Fitting an antibody to ribosomal protein uS17

The surface covered by this antibody Fv was a stretch of strands and neighboring loops on uS17, a small ribosomal subunit protein from Gammaproteobacteria. It mixed lysines and arginines with exposed hydrophobic side chains.

Target sequence: MSESEKKIRTVTGRVVSAKGEKSVTVSVERLVPHALYGKITRKTTKVRAHDEQGDASEGDLVVLTPSRPMSKSKSWQVLKVVEKAPV

Starting antibody: VH: EVQLLESGGGVVQPGGSLRLSCAASGFSFILYEMNWVRQAPGRGLEWVSAIGPDPDTKYYADSVKGRFTISRDNSKNTLYLQMNSLRAEDTAVYYCAKESPLEFGGRFYSLIDYWGQGTLVTVSS VL: DIVMTQSPLSLPVTPGEPASISCRSSQSLLDSNGTSLLDWYLQKPGQSPQLLIYLASNRYSGVPDRFSGSGSGTDFTLKISRVEAEDVGVYYCMQNLQLPLTFGQGTRLEIK

Predicted starting complex, target first:
């Protein structure tokens, strides 16, 4: 009866390191409320992501999705490489 | 400064077509999900369509599925809405809107935090 | 689809007095973390919508602290502690829990 569809939350960023086995570091931009003052700021941070397919290389644009079951030290996984690094 | 500028609105007969454009500047366009939201004259807001940073990830309201196509050209920082088989009920101001990831309480959410000025589409005989 | 219902639809207010707008959803807007995915927008005359309150109760950057949001699950309230002339416009709640994104009908705030 319900036709509801939950949004899948993703973030997108540039791979800044792909030196680990099936592991990449991605620079992402997001809004963050300040802990004390509550004001929203725009932050760029680096997150570790699992790259099961091994498709992501340094400089690539990737879409990330949350991934708790993959690793305790990684909260993200590469969902798709959407742009390969320019020449 | 984030800027979104819609264009391509106009008057068209029922069954006709229009292509809307939204020129984006002041942010890294390729990183963000983009939305179209419309507002019929004197009426409230209605979400129409969304597209991810991945141009293949597209969503539509049921009222426009099969008739409207959202797309983006990341090299030109431009969002598009191709509207076919237009009906009188599609008459509205169409807004382009940027959706930003938000980290809150250790989780990721999203906000539609910037809107363009809108472009008017009138479908009338 | 989640139906969003606002009341009142028209709200005349004397400057300096408080205002309160109700928004009710046809389904709970809580996620698994207990966060309610309800946002408030203001559309001033002749302008596009602007974000005021996100996730039920958090003010967006640049929003005066006379605006506050409250509520959880299905019942939400936007309050303005002292209405100013610049607060005139139409207020919308929007759910961001699921697609399609849906808005309330709008509440038109006017100065008496």
């Amino acid at each position: 009866m319900s036709e509801s569809e939950k949004k899948i939350r993703t973030v997108t960023g540039r791979v800044v390191s792909a030196k680990g086995e099936k592991s990449v570091t991605v620079s992402v931009e997001r809004l963050v409320p300040h802990a004390l003052y509550g004001k929203i700021t725009r932050k760029t941070t680096k997150v570790r992501a699992h790259d099961e397919q091994g498709d992501a290389s340094e400089g690539d644009l990737v879409v990330l999705t949350p991934s708790r079951p993959m690793s305790k030290s990684k909260s993200w996984q590469v969902l798709k490489v959407v742009e390969k690094a320019p020449v | 400064e984030v800027q979104l500028l819609e264009s391509g609105g106009g008057v068209v007969q029922p069954g006709g077509s229009l292509r809307l454009s939204c020129a984006a500047s002041g942010f890294s366009f390729i990183l963000y999900e983009m939305n179209w939201v419309r507002q019929a004259p004197g009426r409230g807001l209605e979400w129409v369509s969304a597209i991810g940073p991945d141009p293949d990830t597209k969503y539509y309201a049921d009222s426009v599925k099969g008739r409207f196509t959202i797309s983006r050209d990341n090299s030109k920082n431009t969002l598009y809405l191709q509207m076919n088989s237009l009906r009188a009920e599609d008459t509205a101001v169409y807004y382009c809107a940027k959706e930003s990831p938000l980290e809150f309480g250790g989780r990721f959410y999203s906000l539609i935090d910037y809107w363009g000025q809108g472009t008017l589409v009138t479908v009338s005989s | 689809d989640i139906v969003m219902t606002q009341s009142p639809l028209s709200l005349p207010v004397t400057p300096g007095e408080p205002a309160s707008i109700s928004c009710r959803s046809s389904q709970s807007l809580l996620d698994s973390n207990g966060t309610s995915l309800l946002d408030w927008y203001l559309q001033k005359p002749g302008q596009s919508p602007q974000l005021l309150i996100y996730l039920a109760s958090n003010r967006y950057s640049g929003v005066p602290d006379r605006f506050s949001g409250s509520g959880s699950g299905t019942d939400f309230t936007l309050k303005i502690s002292r209405v100013e002339a610049e607060d005139v416009g139409v207020y919308y709640c929007m759910q961001n829990l699921q697609l399609p994104l849906t808005f309330g009908q709008g509440t038109r705030l006017e100065i008496k």

All structures and binding effects here, however plausible, were computed rather than measured. Numbering is sequential along each chain, and antibody residues are labeled VH or VL. Each variant was built on the best design so far, the parent sequence.

The first variant changed VL leucine 101 to tyrosine, and the predicted call was better binding. Leucine had made no steady contact, whereas tyrosine hydrogen bonded to target Lys7. VH Glu33 also gained a salt bridge to that lysine, so a more polar setting for its charge probably helped. The replacement was kept.

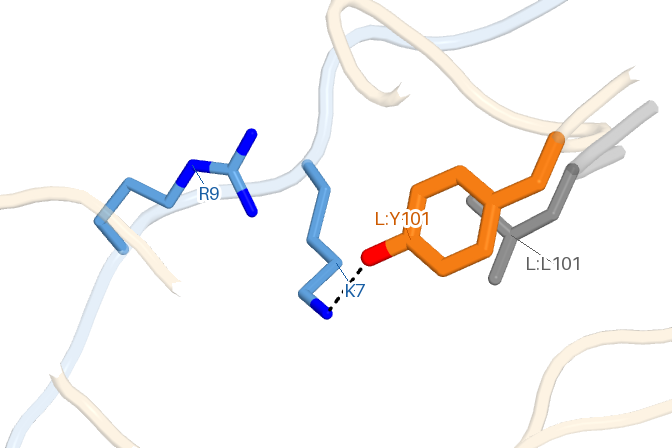
VL leucine 101 to tyrosine beside target Lys7 and Arg9, with the old side chain gray, the new one orange and target residues blue. In every panel, a dashed line is a polar contact in that particular model; the text counts only contacts that most of the models share.

The variant combining VH isoleucine 30 to valine, VH phenylalanine 108 to tyrosine and VL tyrosine 60 to phenylalanine was a better predicted binder than the parent sequence. VH Val30 still lay against target Leu61, and VL Phe60 against target Ile40. VH Tyr108 kept target Val11 and Trp76 while trading Thr10 for Arg30. No single replacement could be credited, and all three went forward.

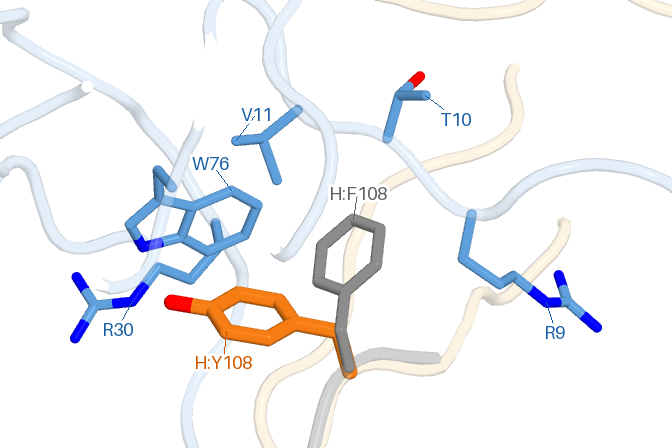
VH phenylalanine 108 to tyrosine, with target Thr10, Val11, Arg30 and Trp76.

When VH tyrosine 59 to alanine, VH glutamate 103 to isoleucine, VL phenylalanine 60 to tyrosine and VL serine 61 to glycine were modeled, the complex was greatly destabilized. VH Ile103 preserved a backbone hydrogen bond with target Leu31 but could not form glutamate's salt bridge to Arg30. VL Gly61 lost serine's hydrogen bond to the target Ile40 backbone. Either loss may have mattered.

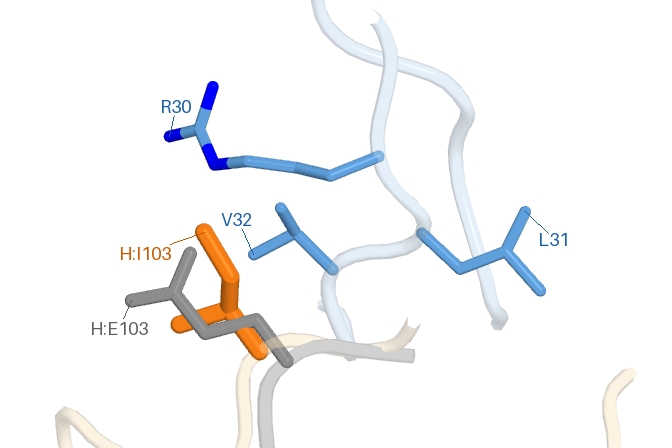
VH glutamate 103 to isoleucine, with target Arg30, Leu31 and Val32.

With VH arginine 107 to asparagine in place, predicted binding was about the same as for the parent sequence. Neither side chain held a steady contact with the target, and the parent sequence stayed.

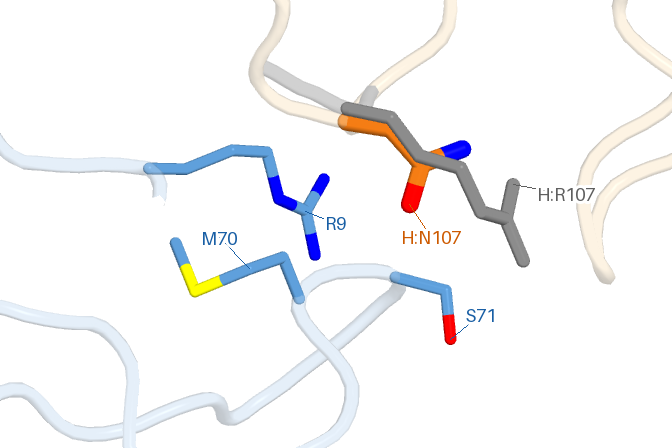
VH arginine 107 to asparagine, with target Arg9, Met70 and Ser71.

Taken together, VH proline 53 to histidine, VH aspartate 54 to glutamate, VH tyrosine 59 to lysine and VL serine 61 to phenylalanine weakened predicted binding. The histidine and phenylalanine touched more of the target than their predecessors. However, VH positions 54 and 56 both lost salt bridges to target Lys80, and the hydrogen bond to target Ile40 disappeared. The extra packing apparently did not compensate.

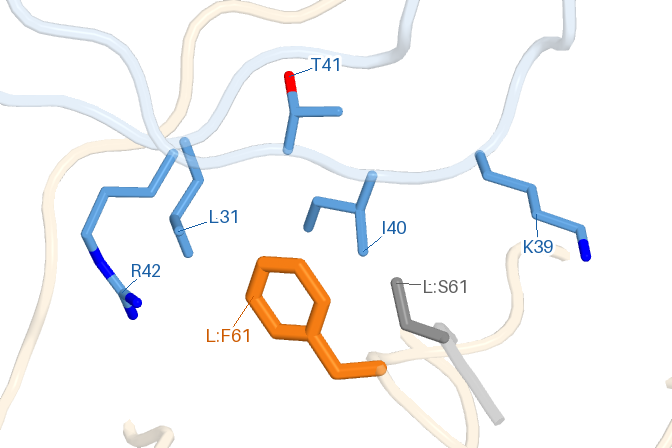
VL serine 61 to phenylalanine, with target Leu31, Ile40, Thr41 and Arg42.

For VH leucine 31 to valine, VH leucine 102 to asparagine and VH aspartate 113 to tyrosine, the predicted call was far worse. In the parent sequence, VH Leu31 had rested on target Thr12 and Glu29, and VH Leu102 on target Leu31. The variant could not be placed reliably on the target, so its contacts offered no explanation.

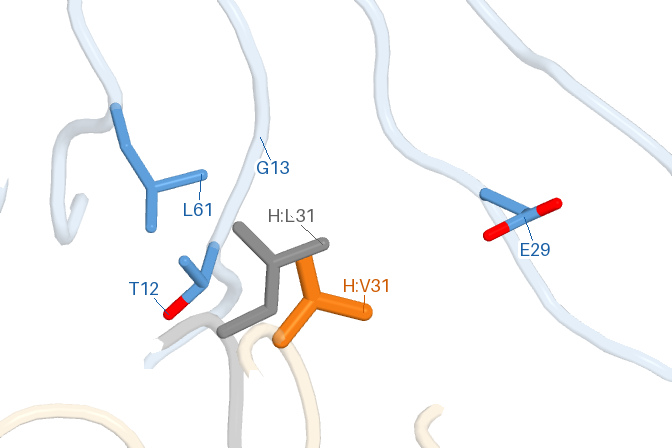
VH leucine 31 to valine, with target Thr12, Glu29 and Leu61.

The variant carrying VH tyrosine 32 to leucine, VH aspartate 54 to serine and VL leucine 99 to alanine was a worse predicted binder. VH Leu32 lacked tyrosine's hydrogen bond to target Glu29, and VH Ser54 offered target Lys80 a hydrogen bond in place of a salt bridge. These polar changes seemed likelier causes than VL position 99, which only grazed the target either way.

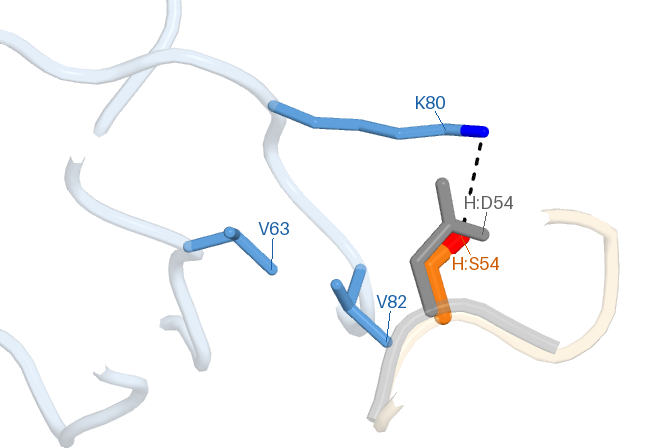
VH aspartate 54 to serine, with target Val63, Lys80 and Val82.

When VH aspartate 54 to glutamate, VH tyrosine 59 to leucine, VL leucine 37 to isoleucine and VL tyrosine 101 to phenylalanine were modeled, the complex was strongly destabilized. Glutamate kept the charge, yet both salt bridges to target Lys80 vanished again, suggesting that side-chain length mattered. VL Phe101 touched target Lys7 but had no hydroxyl to hydrogen bond with it.

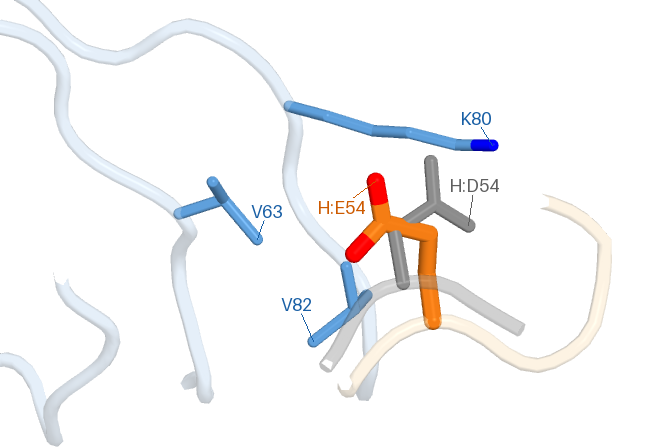
VH aspartate 54 to glutamate, with target Val63, Lys80 and Val82.

With VH proline 55 to alanine, VH glutamate 99 to tyrosine, VL phenylalanine 60 to methionine and VL leucine 99 to valine in place, the target was predicted to be engaged less well. VH Tyr99 gave up a salt bridge to target Lys7, and VL Met60 only brushed target Ile40, where the ring had packed. New contacts, including VL Val99 against target Glu5, apparently fell short of repaying this.

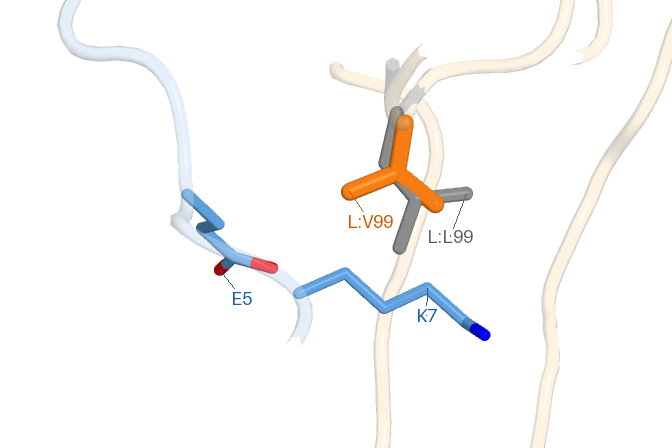
VL leucine 99 to valine, with target Glu5 and Lys7.

On its own, VH glutamate 33 to lysine made predicted binding weaker. Reversing the charge removed a salt bridge to target Lys7 and supplied no steady contact in return, which probably explained the cost in this parent sequence.

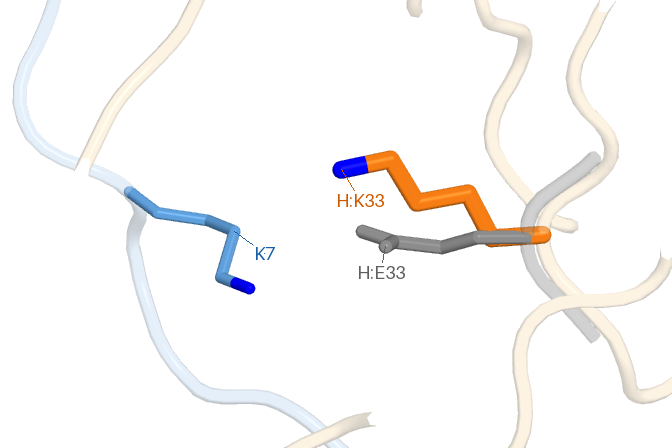
VH glutamate 33 to lysine, with target Lys7.

For VH valine 30 to isoleucine, VH serine 110 to asparagine and VH aspartate 113 to alanine, the computed call was worse. VH Ile30 still met target Leu61, but neighboring VH Leu31 lost contact with target Glu29. VH Asn110 dropped serine's hydrogen bond to target Arg9, and VH Ala113 lost a faint touch on target Leu31. Their effects could not be separated.

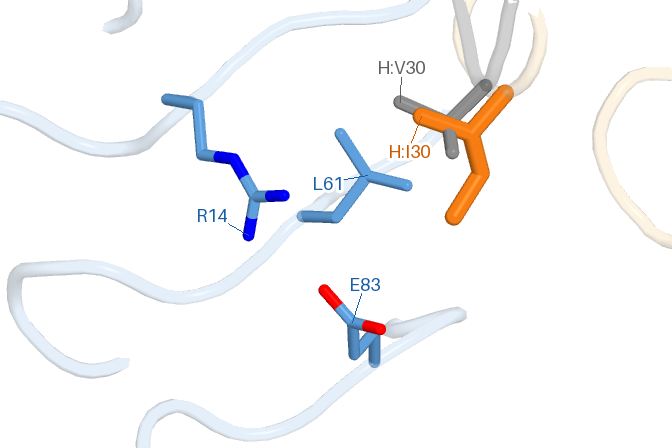
VH valine 30 to isoleucine, with target Arg14, Leu61 and Glu83.

The VH serine 28 to asparagine variant was about as good a predicted binder as the parent sequence. Both small polar residues merely skimmed target Glu29, and the replacement was not kept.

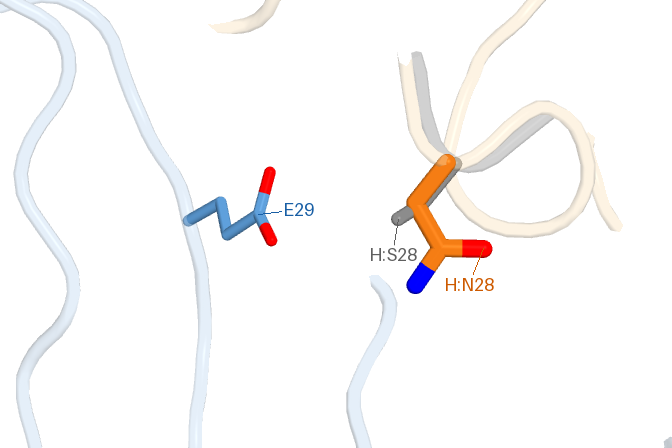
VH serine 28 to asparagine, with target Glu29.

When VH aspartate 54 to glutamine, VL phenylalanine 60 to arginine and VL serine 61 to glutamine were modeled, the complex was severely destabilized. The original residues had held target Lys80, Val82 and Ile40. Removing an acid and adding a base may have suited this basic surface poorly, but no trustworthy structure emerged to support that idea.

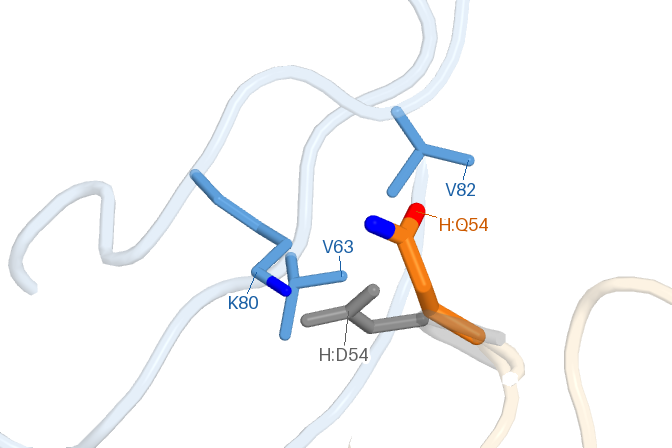
VH aspartate 54 to glutamine, with target Val63, Lys80 and Val82.

With VH glutamate 33 to lysine, VH arginine 107 to asparagine, VL leucine 37 to isoleucine and VL leucine 99 to histidine in place, the target was predicted to be engaged better. VL His99 settled against target Lys7, whereas leucine had made only glancing contacts. VH Tyr108 gained a backbone hydrogen bond to target Arg9 and contact with Met70, while VH Tyr109 also met that arginine.

VH Lys33, harmful alone, now sat near the like charge of target Lys7, and neither VH Asn107 nor VL Ile37 touched the target steadily. The new contacts may have outweighed the repulsion, but credit belonged to the combination, which became the parent sequence.

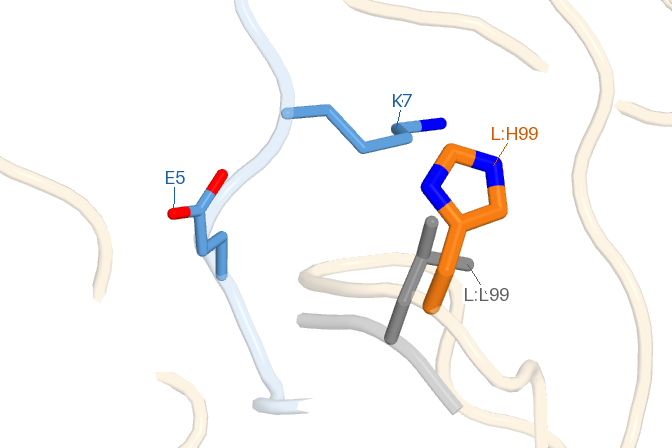
VL leucine 99 to histidine, with target Glu5 and Lys7.

All told, VL tyrosine 54 to arginine, VL serine 61 to asparagine and VL tyrosine 101 to leucine weakened predicted binding. The first two preserved their contacts with target Ile40, but VL Leu101 lost the hydrogen bond to target Lys7. That was a plausible cause, given the earlier gain from tyrosine alone.

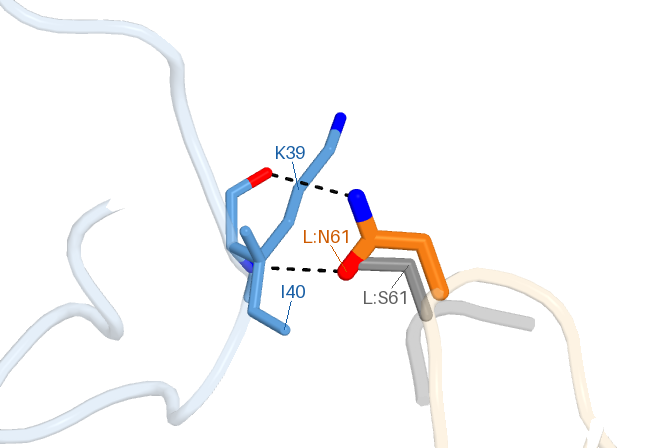
VL serine 61 to asparagine, with target Lys39 and Ile40.

For VH aspartate 56 to serine, the predicted call was no real difference. A hydrogen bond replaced the salt bridge to target Lys80, perhaps sufficing because VH Asp54 remained. The parent sequence stayed.

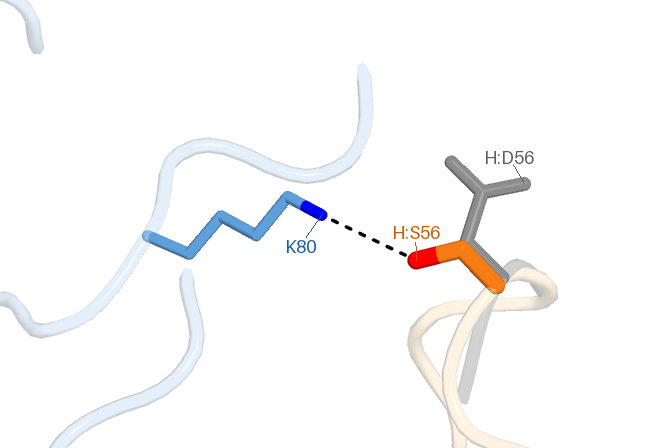
VH aspartate 56 to serine, with target Lys80.

The best design overall was therefore the variant that introduced VL His99. It carried VH Val30, Lys33, Asn107 and Tyr108 with VL Ile37, Phe60, His99 and Tyr101. Its interface was modeled confidently, and its predicted binding was far better than at the start.

Final antibody: VH: EVQLLESGGGVVQPGGSLRLSCAASGFSFVLYKMNWVRQAPGRGLEWVSAIGPDPDTKYYADSVKGRFTISRDNSKNTLYLQMNSLRAEDTAVYYCAKESPLEFGGNYYSLIDYWGQGTLVTVSS VL: DIVMTQSPLSLPVTPGEPASISCRSSQSLLDSNGTSILDWYLQKPGQSPQLLIYLASNRFSGVPDRFSGSGSGTDFTLKISRVEAEDVGVYYCMQNLQHPYTFGQGTRLEIK

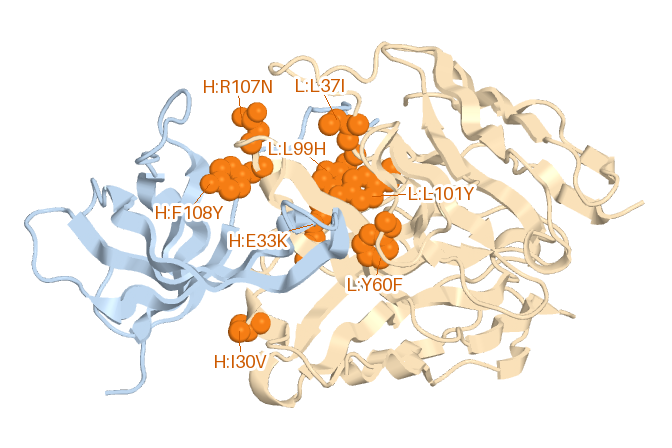
The final complex, with the target pale blue, the antibody pale orange and side chains that differ from the start as orange spheres.

The predictions favored well-placed partners for the target's basic residues. The clearest case was a hydrogen-bonding tyrosine at VL 101 for target Lys7. Acids at VH 54, 99 and 103 paired with target Lys80, Lys7 and Arg30 respectively, with the short aspartate apparently preferred at VH 54, although these were only replaced in combinations. Elsewhere, the favored design placed VH Pro101 and Leu102 along the target strand bearing Leu31, a tyrosine at VH 108 against target Trp76, and aromatic rings at VL 54 and 60 against target Ile40, whose backbone hydrogen bonded to VL Ser61.

VH 28, 56 and 107 tolerated the neutral polar replacements tried. The predictions argued against removing the three anchoring acids, trading polar bonds for bulk, or reversing the charge at VH 33 on its own.